Engineer: This site on a bacterial universal stress protein mixes a tryptophan and small nonpolar residues with charged side chains, along a helix beside a loop. How does a nanobody suit both kinds of chemistry?

The target sequence: MPVPMEIRTILVPVDGGPPSEAAVRYALSLAQEERTTLVFCHVQVPVPGYVLDEPLPTGMNVESPEALAWWSAHVLERAQARAAQLGLNARTCSVRANPVRGILDVARAQGVDLIIMGTHGRHGAARALLGSVTEEVLRRANVPVLILPPAAPPRSSGNVDAEDPGALA

The starting nanobody: EVQLQASGGGLVQAGGSLRLSCAASRSNFRLFPMGWYRQAPGKQRELVASITLLGTTYYPDSVKGRFAISRDNAENTVYLQMNSLKPEDTAVYYCNTFDDLGRQFWGQGTQVTVSS

This is the structural model for those sequences.
């Protein structure tokens, strides 16, 4: 194990789906007030006929550039607001690019020390071990990449176990 | 339980204006978008406006340029300014938002009637 490195700037690509939510939660738990800056980024994919998953408002025309911009603002603003509630420094980046190129370009431009990602994007339920974006970012990044598994399902037990409400938020 | 209280509906002549408001009973809505939907008799509920936490808006073509959504995050309130109203805008208008578990919540509807 090398000596501890100082992590000052963390890139967290977000898309509003469950895998990126796990990455956001973990990043919020790692960040230190005054010492760490979080950079949340969303790569807008201009895809005709694209249908976005939750939490997009039902009935929004997902083919329009306005809907894509609205979605991007939504996911980034939510992440930034959660960081602000914890007193953390956060920036947002919204780019229109190929997802891999967008993530890597933001990482370089922001001088990040660490990338935190989920195993898959918002369409993830694929049988592959890693989504294609995550795999390619891992291969091409020049900084450490932390990859988070999907969040465990909620417990369905009737027991009165004490939960740690602050551990993940 | 989250509750949304919509108000401001009524009867108005074509070409007129109305301003709807909707206040949420809980402050944790600061992390979620808010929106307005409408449902005319015999028709499906449709989105008329949505606004993100920090003010990015979306409108379908049927109301773009005539309707304006805004929000006051300190009061957890969303507004819909409706201008140049047409009889086709007659519907029950509903506001909605999401809780921190991603569940949608709907307000009581307010009737908007536009006479020709």
């Amino acid at each position: 194990m090398p000596v501890p490195m100082e992590i000052r700037t963390i890139l967290v690509p977000v898309d509003g789906g469950p895998p990126s939510e796990a990455a956001v939660r973990y990043a919020l738990s790692l960040a230190q007030e005054e010492r760490t800056t979080l950079v949340f980024c969303h790569v807008q994919v201009p895809v005709p006929g694209y249908v976005l998953d939750e939490p997009l408002p039902t009935g929004m025309n997902v083919e329009s550039p306005e809907a894509l911009a609205w979605w991007s603002a939504h996911v980034l603003e939510r992440a930034q607001a959660r960081a602000a509630q914890l007193g953390l420094n956060a920036r947002t980046c919204s780019v229109r690019a190929n997802p891999v190129r967008g993530i890597l370009d933001v990482a370089r431009a922001q001088g990040v020390d660490l990338i935190i990602m989920g195993t898959h994007g918002r369409h993830g339920a694929a049988r592959a071990l890693l989504g294609s974006v995550t795999e390619e970012v891992l291969r091409r990044a020049n900084v450490p990449v932390l990859i988070l598994p999907p969040a465990a399902p909620p417990r369905s037990s009737g027991n009165v176990d004490a939960e740690d409400p602050g551990a993940l938020a | 339980e989250v509750q949304l209280q919509a108000s401001g509906g009524g009867l108005v002549q074509a070409g007129g204006s109305l301003r709807l408001s909707c206040a949420a009973s809980r402050s944790n809505f600061r992390l979620f978008p808010m929106g307005w939907y409408r449902q005319a008799p015999g028709k499906q509920r449709e989105l008329v406006a949505s606004i993100t936490l920090l003010g990015t808006t979306y409108y379908p073509d049927s109301v773009k340029g005539r309707f304006a959504i805004s929000r006051d995050n300190a009061e957890n309130t969303v507004y819909l300014q409706m201008n140049s109203l047409k009889p086709e805008d007659t519907a029950v208008y509903y506001c909605n938002t999401f809780d921190d578990l991603g569940r949608q919540f709907w307000g009581q509807g307010t009737q908007v009637t536009v006479s020709s």

Analyst: Every structure and outcome here is computed rather than measured. Numbering is sequential along each chain, without an antibody scheme.

Engineer: The first candidate carries binder mutations p.Leu54Trp and p.Phe98Leu. In CDR2, Leu54 rests against target Glu77 and hydrogen-bonds to it through the backbone; in CDR3, Phe98 grazes target Pro55. Does complementarity improve?

Analyst: No, predicted binding is far worse, with no reliable pose. Tryptophan may crowd the helix, but either mutation could be responsible.

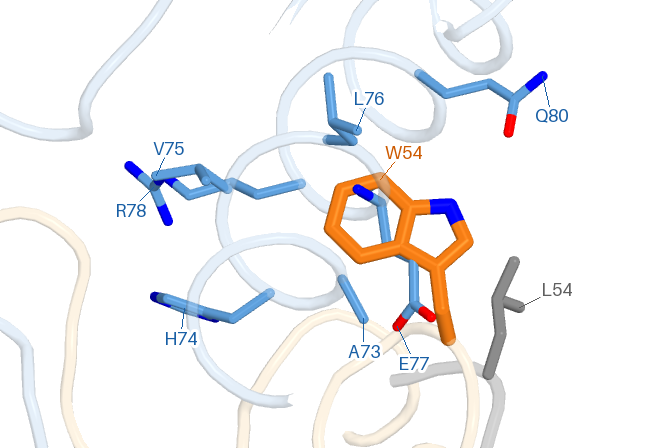
Binder p.Leu54Trp is overlaid on the earlier pose near target Glu77, with the old side chain gray, the new orange and target residues blue. Each close-up shows one of several predicted models, with close polar atoms joined by dashes; the discussion ignores those that don't recur across predictions.

Engineer: Do p.Phe32Leu and p.Thr52His strengthen or weaken the complex? Phe32 contacts target Arg78; Thr52 meets target Trp70 and His74 and hydrogen-bonds to Glu77.

Analyst: They greatly weaken the predicted complex, leaving its geometry uncertain. Replacing a small hydroxyl-bearing residue with a ring may disrupt that hydrogen bond.

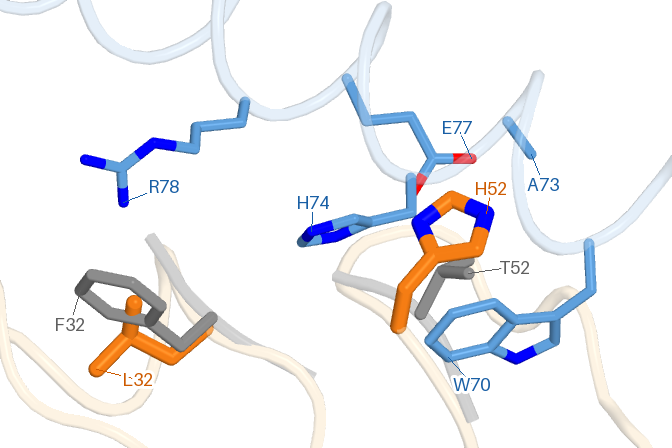
Binder p.Thr52His and p.Phe32Leu are overlaid on the earlier pose near target Trp70, Glu77 and Arg78.

Engineer: Binder Pro33 lies against target Trp70 and His74, while Ile51 brushes that tryptophan. Is the p.Pro33Gln, p.Ile51Thr candidate a poorer binder?

Analyst: Yes, far poorer in prediction, with no dependable placement. Both mutations add polarity where nonpolar packing may matter.

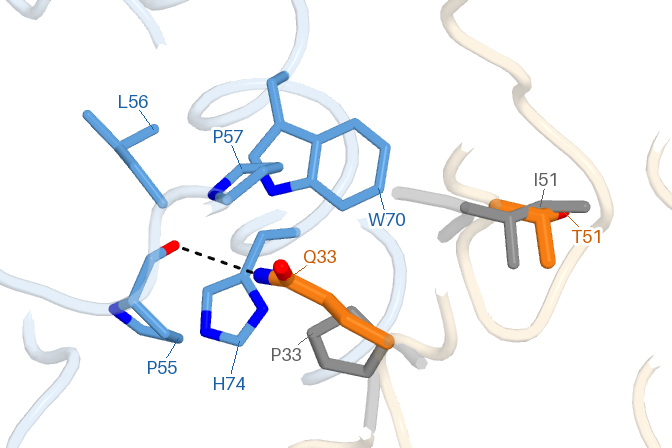
Binder p.Pro33Gln and p.Ile51Thr appear with target Trp70 and His74.

Engineer: Do p.Arg30Ile and p.Thr56Val improve the fit? Arg30 skims target Gln85; Thr56 contacts target Trp70 and Ala73, with a backbone hydrogen bond to the former.

Analyst: Yes, predicted binding improves, making this the current lead. Val56 keeps those contacts, while Ile30 has no steady partner. Exchanging hydroxyl for methyl plausibly suits the nonpolar patch, though neither mutation is isolated.

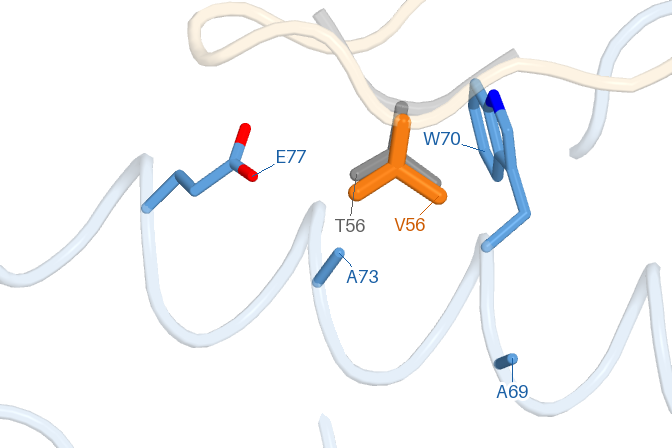
Binder p.Thr56Val appears with target Trp70 and Ala73.

Engineer: Ile51 only brushes target Trp70, and binder Gly102 grazes target Pro55. Do p.Ile51Leu and p.Gly102Met strengthen or weaken this lead?

Analyst: They sharply weaken modelled binding, and no clear pose emerges. Such marginal contacts don't explain the loss.

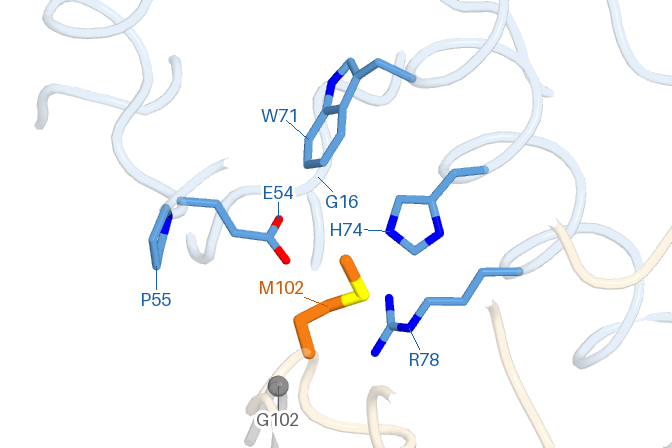
Binder p.Gly102Met appears with target Pro55, His74 and Arg78.

Engineer: Do p.Ile51Phe, p.Leu54Phe and p.Gln104Arg make a poorer binder? Ile51 skims target Trp70, Leu54 holds target Glu77, and binder Gln104 lacks a steady contact.

Analyst: Yes, a much poorer one is predicted, without a settled pose. Two added rings might distort CDR2.

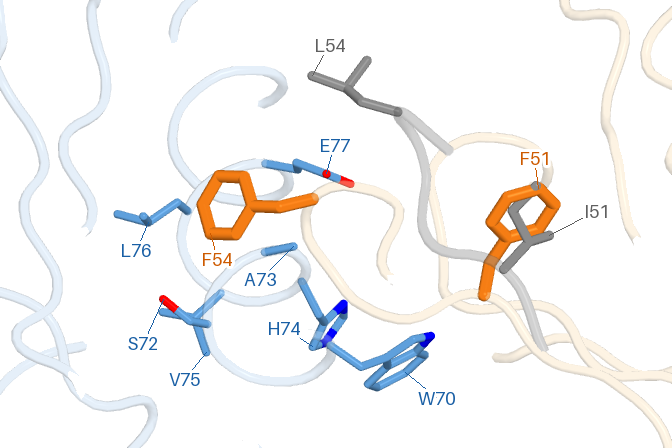
Binder p.Leu54Phe and p.Ile51Phe are overlaid on the earlier pose near target Trp70 and Glu77.

Engineer: Does pairing p.Phe32Leu with p.Asp100Glu improve complementarity? Phe32 leans on target Arg78; Asp100 has no consistent partner.

Analyst: Yes, computed binding improves, and both join the current lead. Leu32 still contacts target Arg78. Glu100 meets target Arg82 and hydrogen-bonds to Gln85 and, through its backbone, Arg78. The pose shifts: binder Asn28 and Ser50 gain hydrogen bonds to target Gln85 and Trp70 respectively, while binder Val56 loses its own. Glutamate's extra reach may help, and the earlier failure with Leu32 now points toward His52.

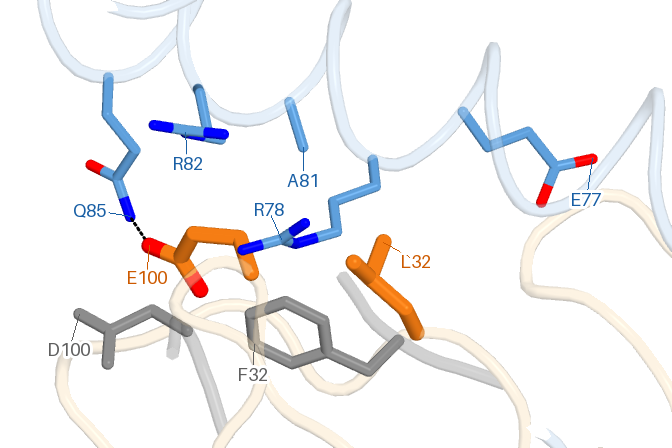
Binder p.Asp100Glu and p.Phe32Leu appear near target Arg78, Arg82 and Gln85, with the old binder overlaid on the new pose.

Engineer: Do p.Leu54Asn and p.Thr57Pro strengthen or weaken the complex? Leu54 engages target Glu77, while Thr57 scarcely reaches target Trp70.

Analyst: They weaken it severely in prediction, leaving no trustworthy pose. Proline restricts the backbone and removes an amide hydrogen, which could misshape CDR2.

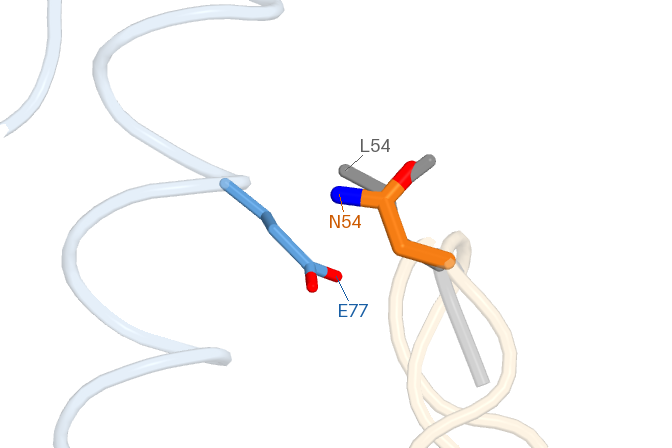
Binder p.Leu54Asn is overlaid on the earlier pose beside target Glu77.

Engineer: Is the p.Phe29His, p.Ile30Leu, p.Ser50Leu candidate poorer? Phe29 grazes target Gln85, Ile30 now contacts target Ala81 and Gln85, and Ser50 touches and hydrogen-bonds to target Trp70.

Analyst: No, predicted binding is about equivalent, so the lead stays. His29 has no steady contact, Leu30 keeps target Ala81, and Leu50 meets target Pro57 and Trp70. Binder Val56 regains its hydrogen bond, but positions 28 and 50 lose theirs, and Tyr37 leaves target Pro57. Gains and losses may cancel.

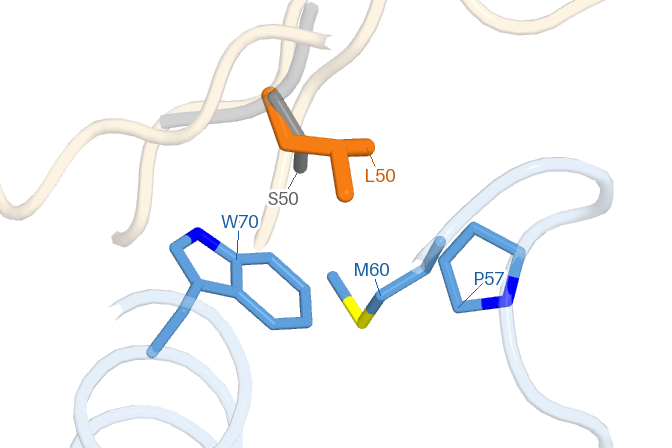
Binder p.Ser50Leu appears with target Pro57, Met60 and Trp70.

Engineer: Val56 covers target Trp70 and Ala73; Gly102 now brushes target Arg78. Do p.Val56Gly and p.Gly102Ser improve the fit?

Analyst: No, expected binding falls steeply, with no reliable placement. Glycine at 56 probably sacrifices packing and loosens the loop, though Ser102 may contribute.

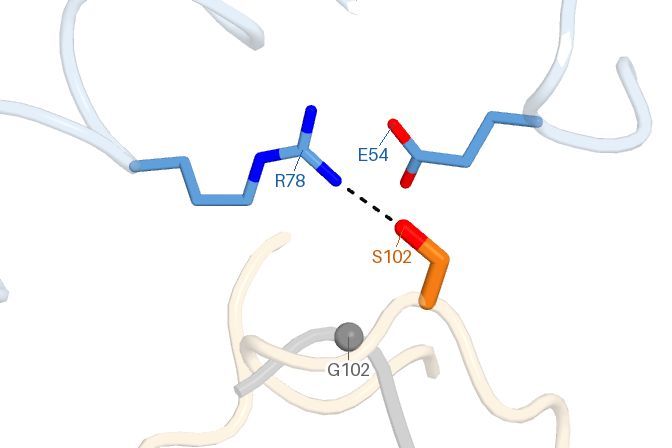
Binder p.Gly102Ser appears with target Glu54 and Arg78.

Engineer: Do p.Leu54Asp and p.Phe98Leu strengthen or weaken binding? Leu54 sits against target Glu77, and Phe98 now rests on target Pro55.

Analyst: They greatly weaken predicted binding, and the pose is unresolved. Aspartate could repel target Glu77, although Leu98 also featured in an earlier loss.

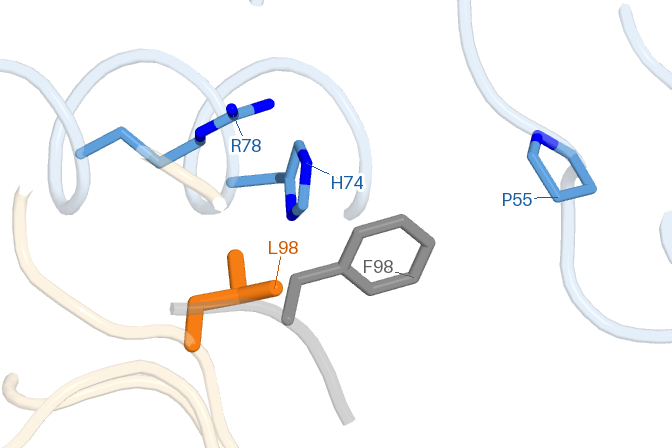
Binder p.Phe98Leu appears with target Pro55, His74 and Arg78.

Engineer: Do p.Pro33Met, p.Leu54Trp and p.Asp99Gln give a poorer binder? Pro33 touches target Trp70 and His74, Leu54 holds target Glu77, and binder Asp99 has no stable partner.

Analyst: Yes, far poorer as modelled, with no convincing pose. Larger residues at 33 and 54 may both crowd the helix.

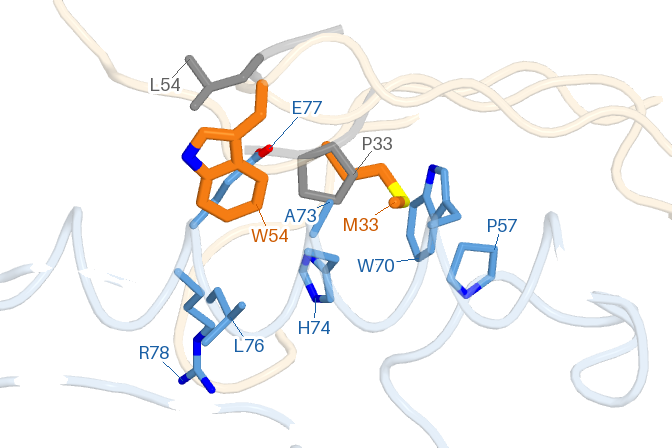
Binder p.Leu54Trp and p.Pro33Met are overlaid on the earlier pose near target Trp70, His74 and Glu77.

Engineer: Do p.Leu54Val and p.Tyr58Ser improve complementarity? Leu54 contacts target Glu77. Tyr58 spans target Met60, Glu66, Ala67 and Trp70, and hydrogen-bonds to the Asn61 backbone.

Analyst: No, predicted binding is much worse, with no dependable geometry. Serine probably cannot fill the space the tyrosine ring occupies, though valine's role is unknown.

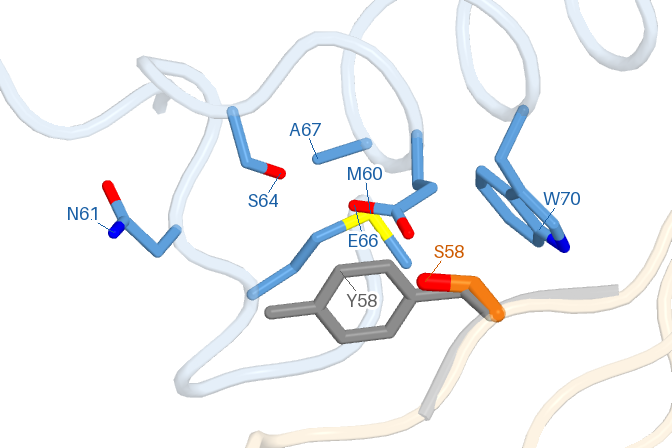
Binder p.Tyr58Ser is overlaid on the earlier pose near target Met60, Asn61 and Trp70.

Engineer: Glu100 engages target Arg78, Arg82 and Gln85; binder Gln104 has no lasting contact. Do p.Glu100Gln and p.Gln104Glu strengthen or weaken the complex?

Analyst: They drastically weaken the computed complex, leaving no clear pose. Negative charge may be more useful at 100, beside the arginines, than at 104.

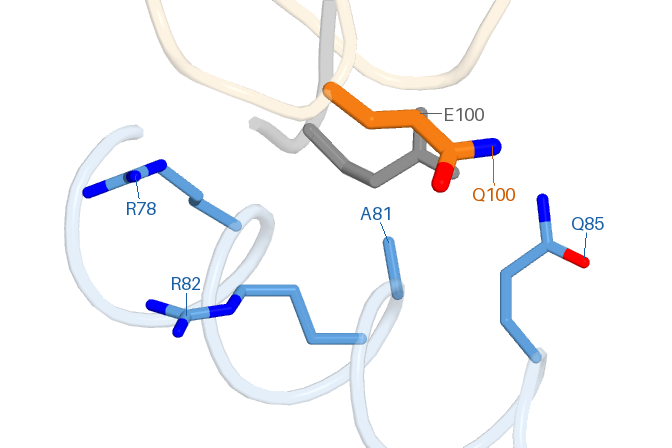
Binder p.Glu100Gln is overlaid on the earlier pose near target Arg78, Arg82 and Gln85.

Engineer: Is the p.Leu54Asn, p.Phe98Glu, p.Leu101Phe candidate poorer? Leu54 holds target Glu77, Phe98 contacts target Pro55, and Leu101 grazes target Arg78.

Analyst: No, it is predicted to bind better and becomes the current lead. Asn54 keeps leucine's contacts with target Glu77 and adds a hydrogen bond. Glu98 hydrogen-bonds to target His74 and forms a salt bridge with Arg78; Phe101 has no steady partner.

Elsewhere, binder Leu32 gains target Glu77 and Leu47 gains target Gly59, while binder Tyr37 and Leu47 leave target Pro57 and Glu100 loses its backbone bond. The polar pairings plausibly help, though no mutation earns sole credit. Pro57 now looks the likelier culprit in the earlier Asn54 candidate.

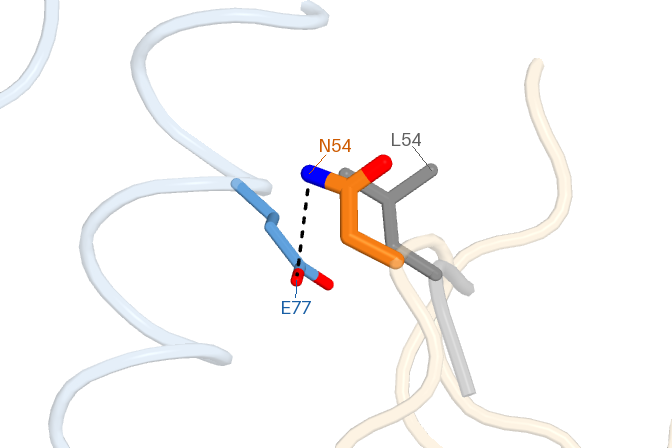
Binder p.Leu54Asn appears beside target Glu77.

Engineer: Do p.Thr52His, p.Tyr58Met and p.Glu100Asp improve the fit? Thr52 contacts target Trp70, Ala73 and Glu77; Tyr58 bridges the target's loop and helix; Glu100 meets target Arg82 and Gln85.

Analyst: No, modelled binding worsens greatly, without a reliable pose. Each mutation could break a hydrogen bond, so the cause cannot be singled out.

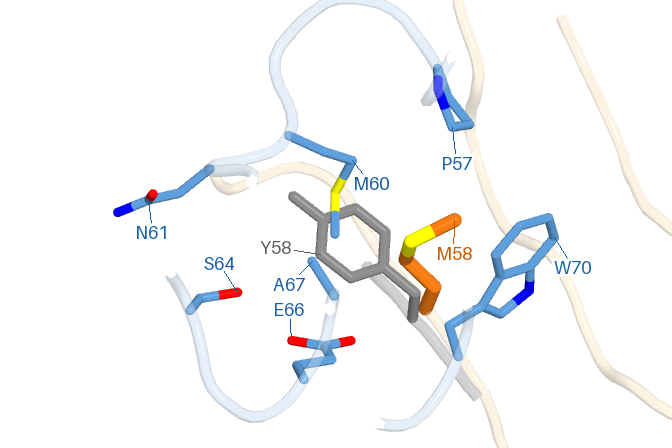
Binder p.Tyr58Met appears with target Met60, Asn61 and Trp70.

Engineer: Do p.Leu32Glu and p.Pro33Trp strengthen or weaken binding? Leu32 lies against target Glu77 and Arg78, and Pro33 against target Trp70 and His74.

Analyst: They sharply weaken predicted binding, leaving placement uncertain. Glutamate may repel target Glu77, and tryptophan may be too bulky.

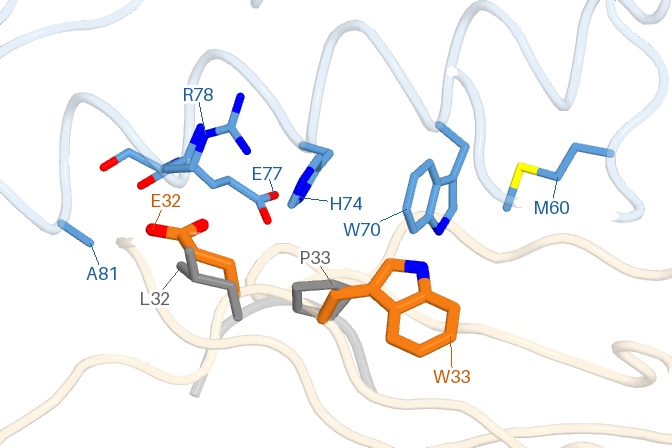
Binder p.Leu32Glu and p.Pro33Trp are overlaid on the earlier pose near target Trp70, His74, Glu77 and Arg78.

Engineer: Which design is best overall?

Analyst: The one carrying p.Arg30Ile, p.Phe32Leu, p.Leu54Asn, p.Thr56Val, p.Phe98Glu, p.Asp100Glu and p.Leu101Phe. It has a confidently modelled interface and far better predicted binding than the start.

Its sequence: EVQLQASGGGLVQAGGSLRLSCAASRSNFILLPMGWYRQAPGKQRELVASITLNGVTYYPDSVKGRFAISRDNAENTVYLQMNSLKPEDTAVYYCNTEDEFGRQFWGQGTQVTVSS

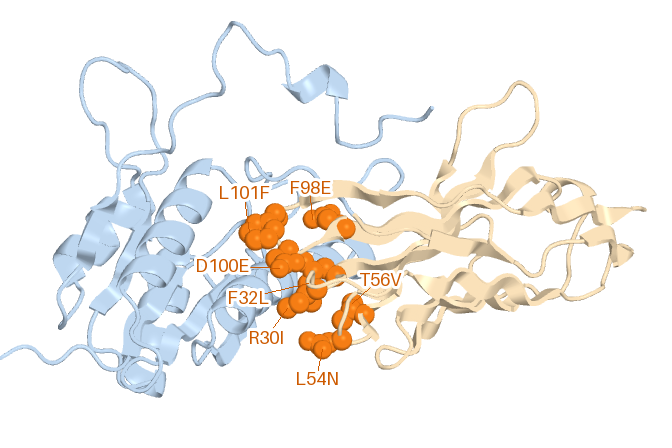
The whole final complex shows the target in pale blue and the binder in pale orange, with side chains that differ from the start as orange spheres.

Engineer: What does this target want from a binder?

Analyst: The predictions favor compact binder residues around target Trp70, namely Pro33, Ser50, Thr52 and Val56, with Tyr58's ring reaching across to the target's loop. Target Glu77 takes hydrogen bonds from binder Thr52, the neutral amide of Asn54, and the backbone at 53 and 54. Aliphatic Ile30 and Leu32 in CDR1 cover the helix farther along. Glutamates in CDR3 suit the basic stretch, Glu98 at target His74 and Arg78, and Glu100 at target Arg82 and Gln85.

Because mutations come in groups, the warnings are inferences. The predictions disfavor bulk at binder positions 33 and 52, aromatic or acidic residues at 54, changes to Ile51, proline at 57, stripping the side chains at 56 or 58, and removing the charge at 100.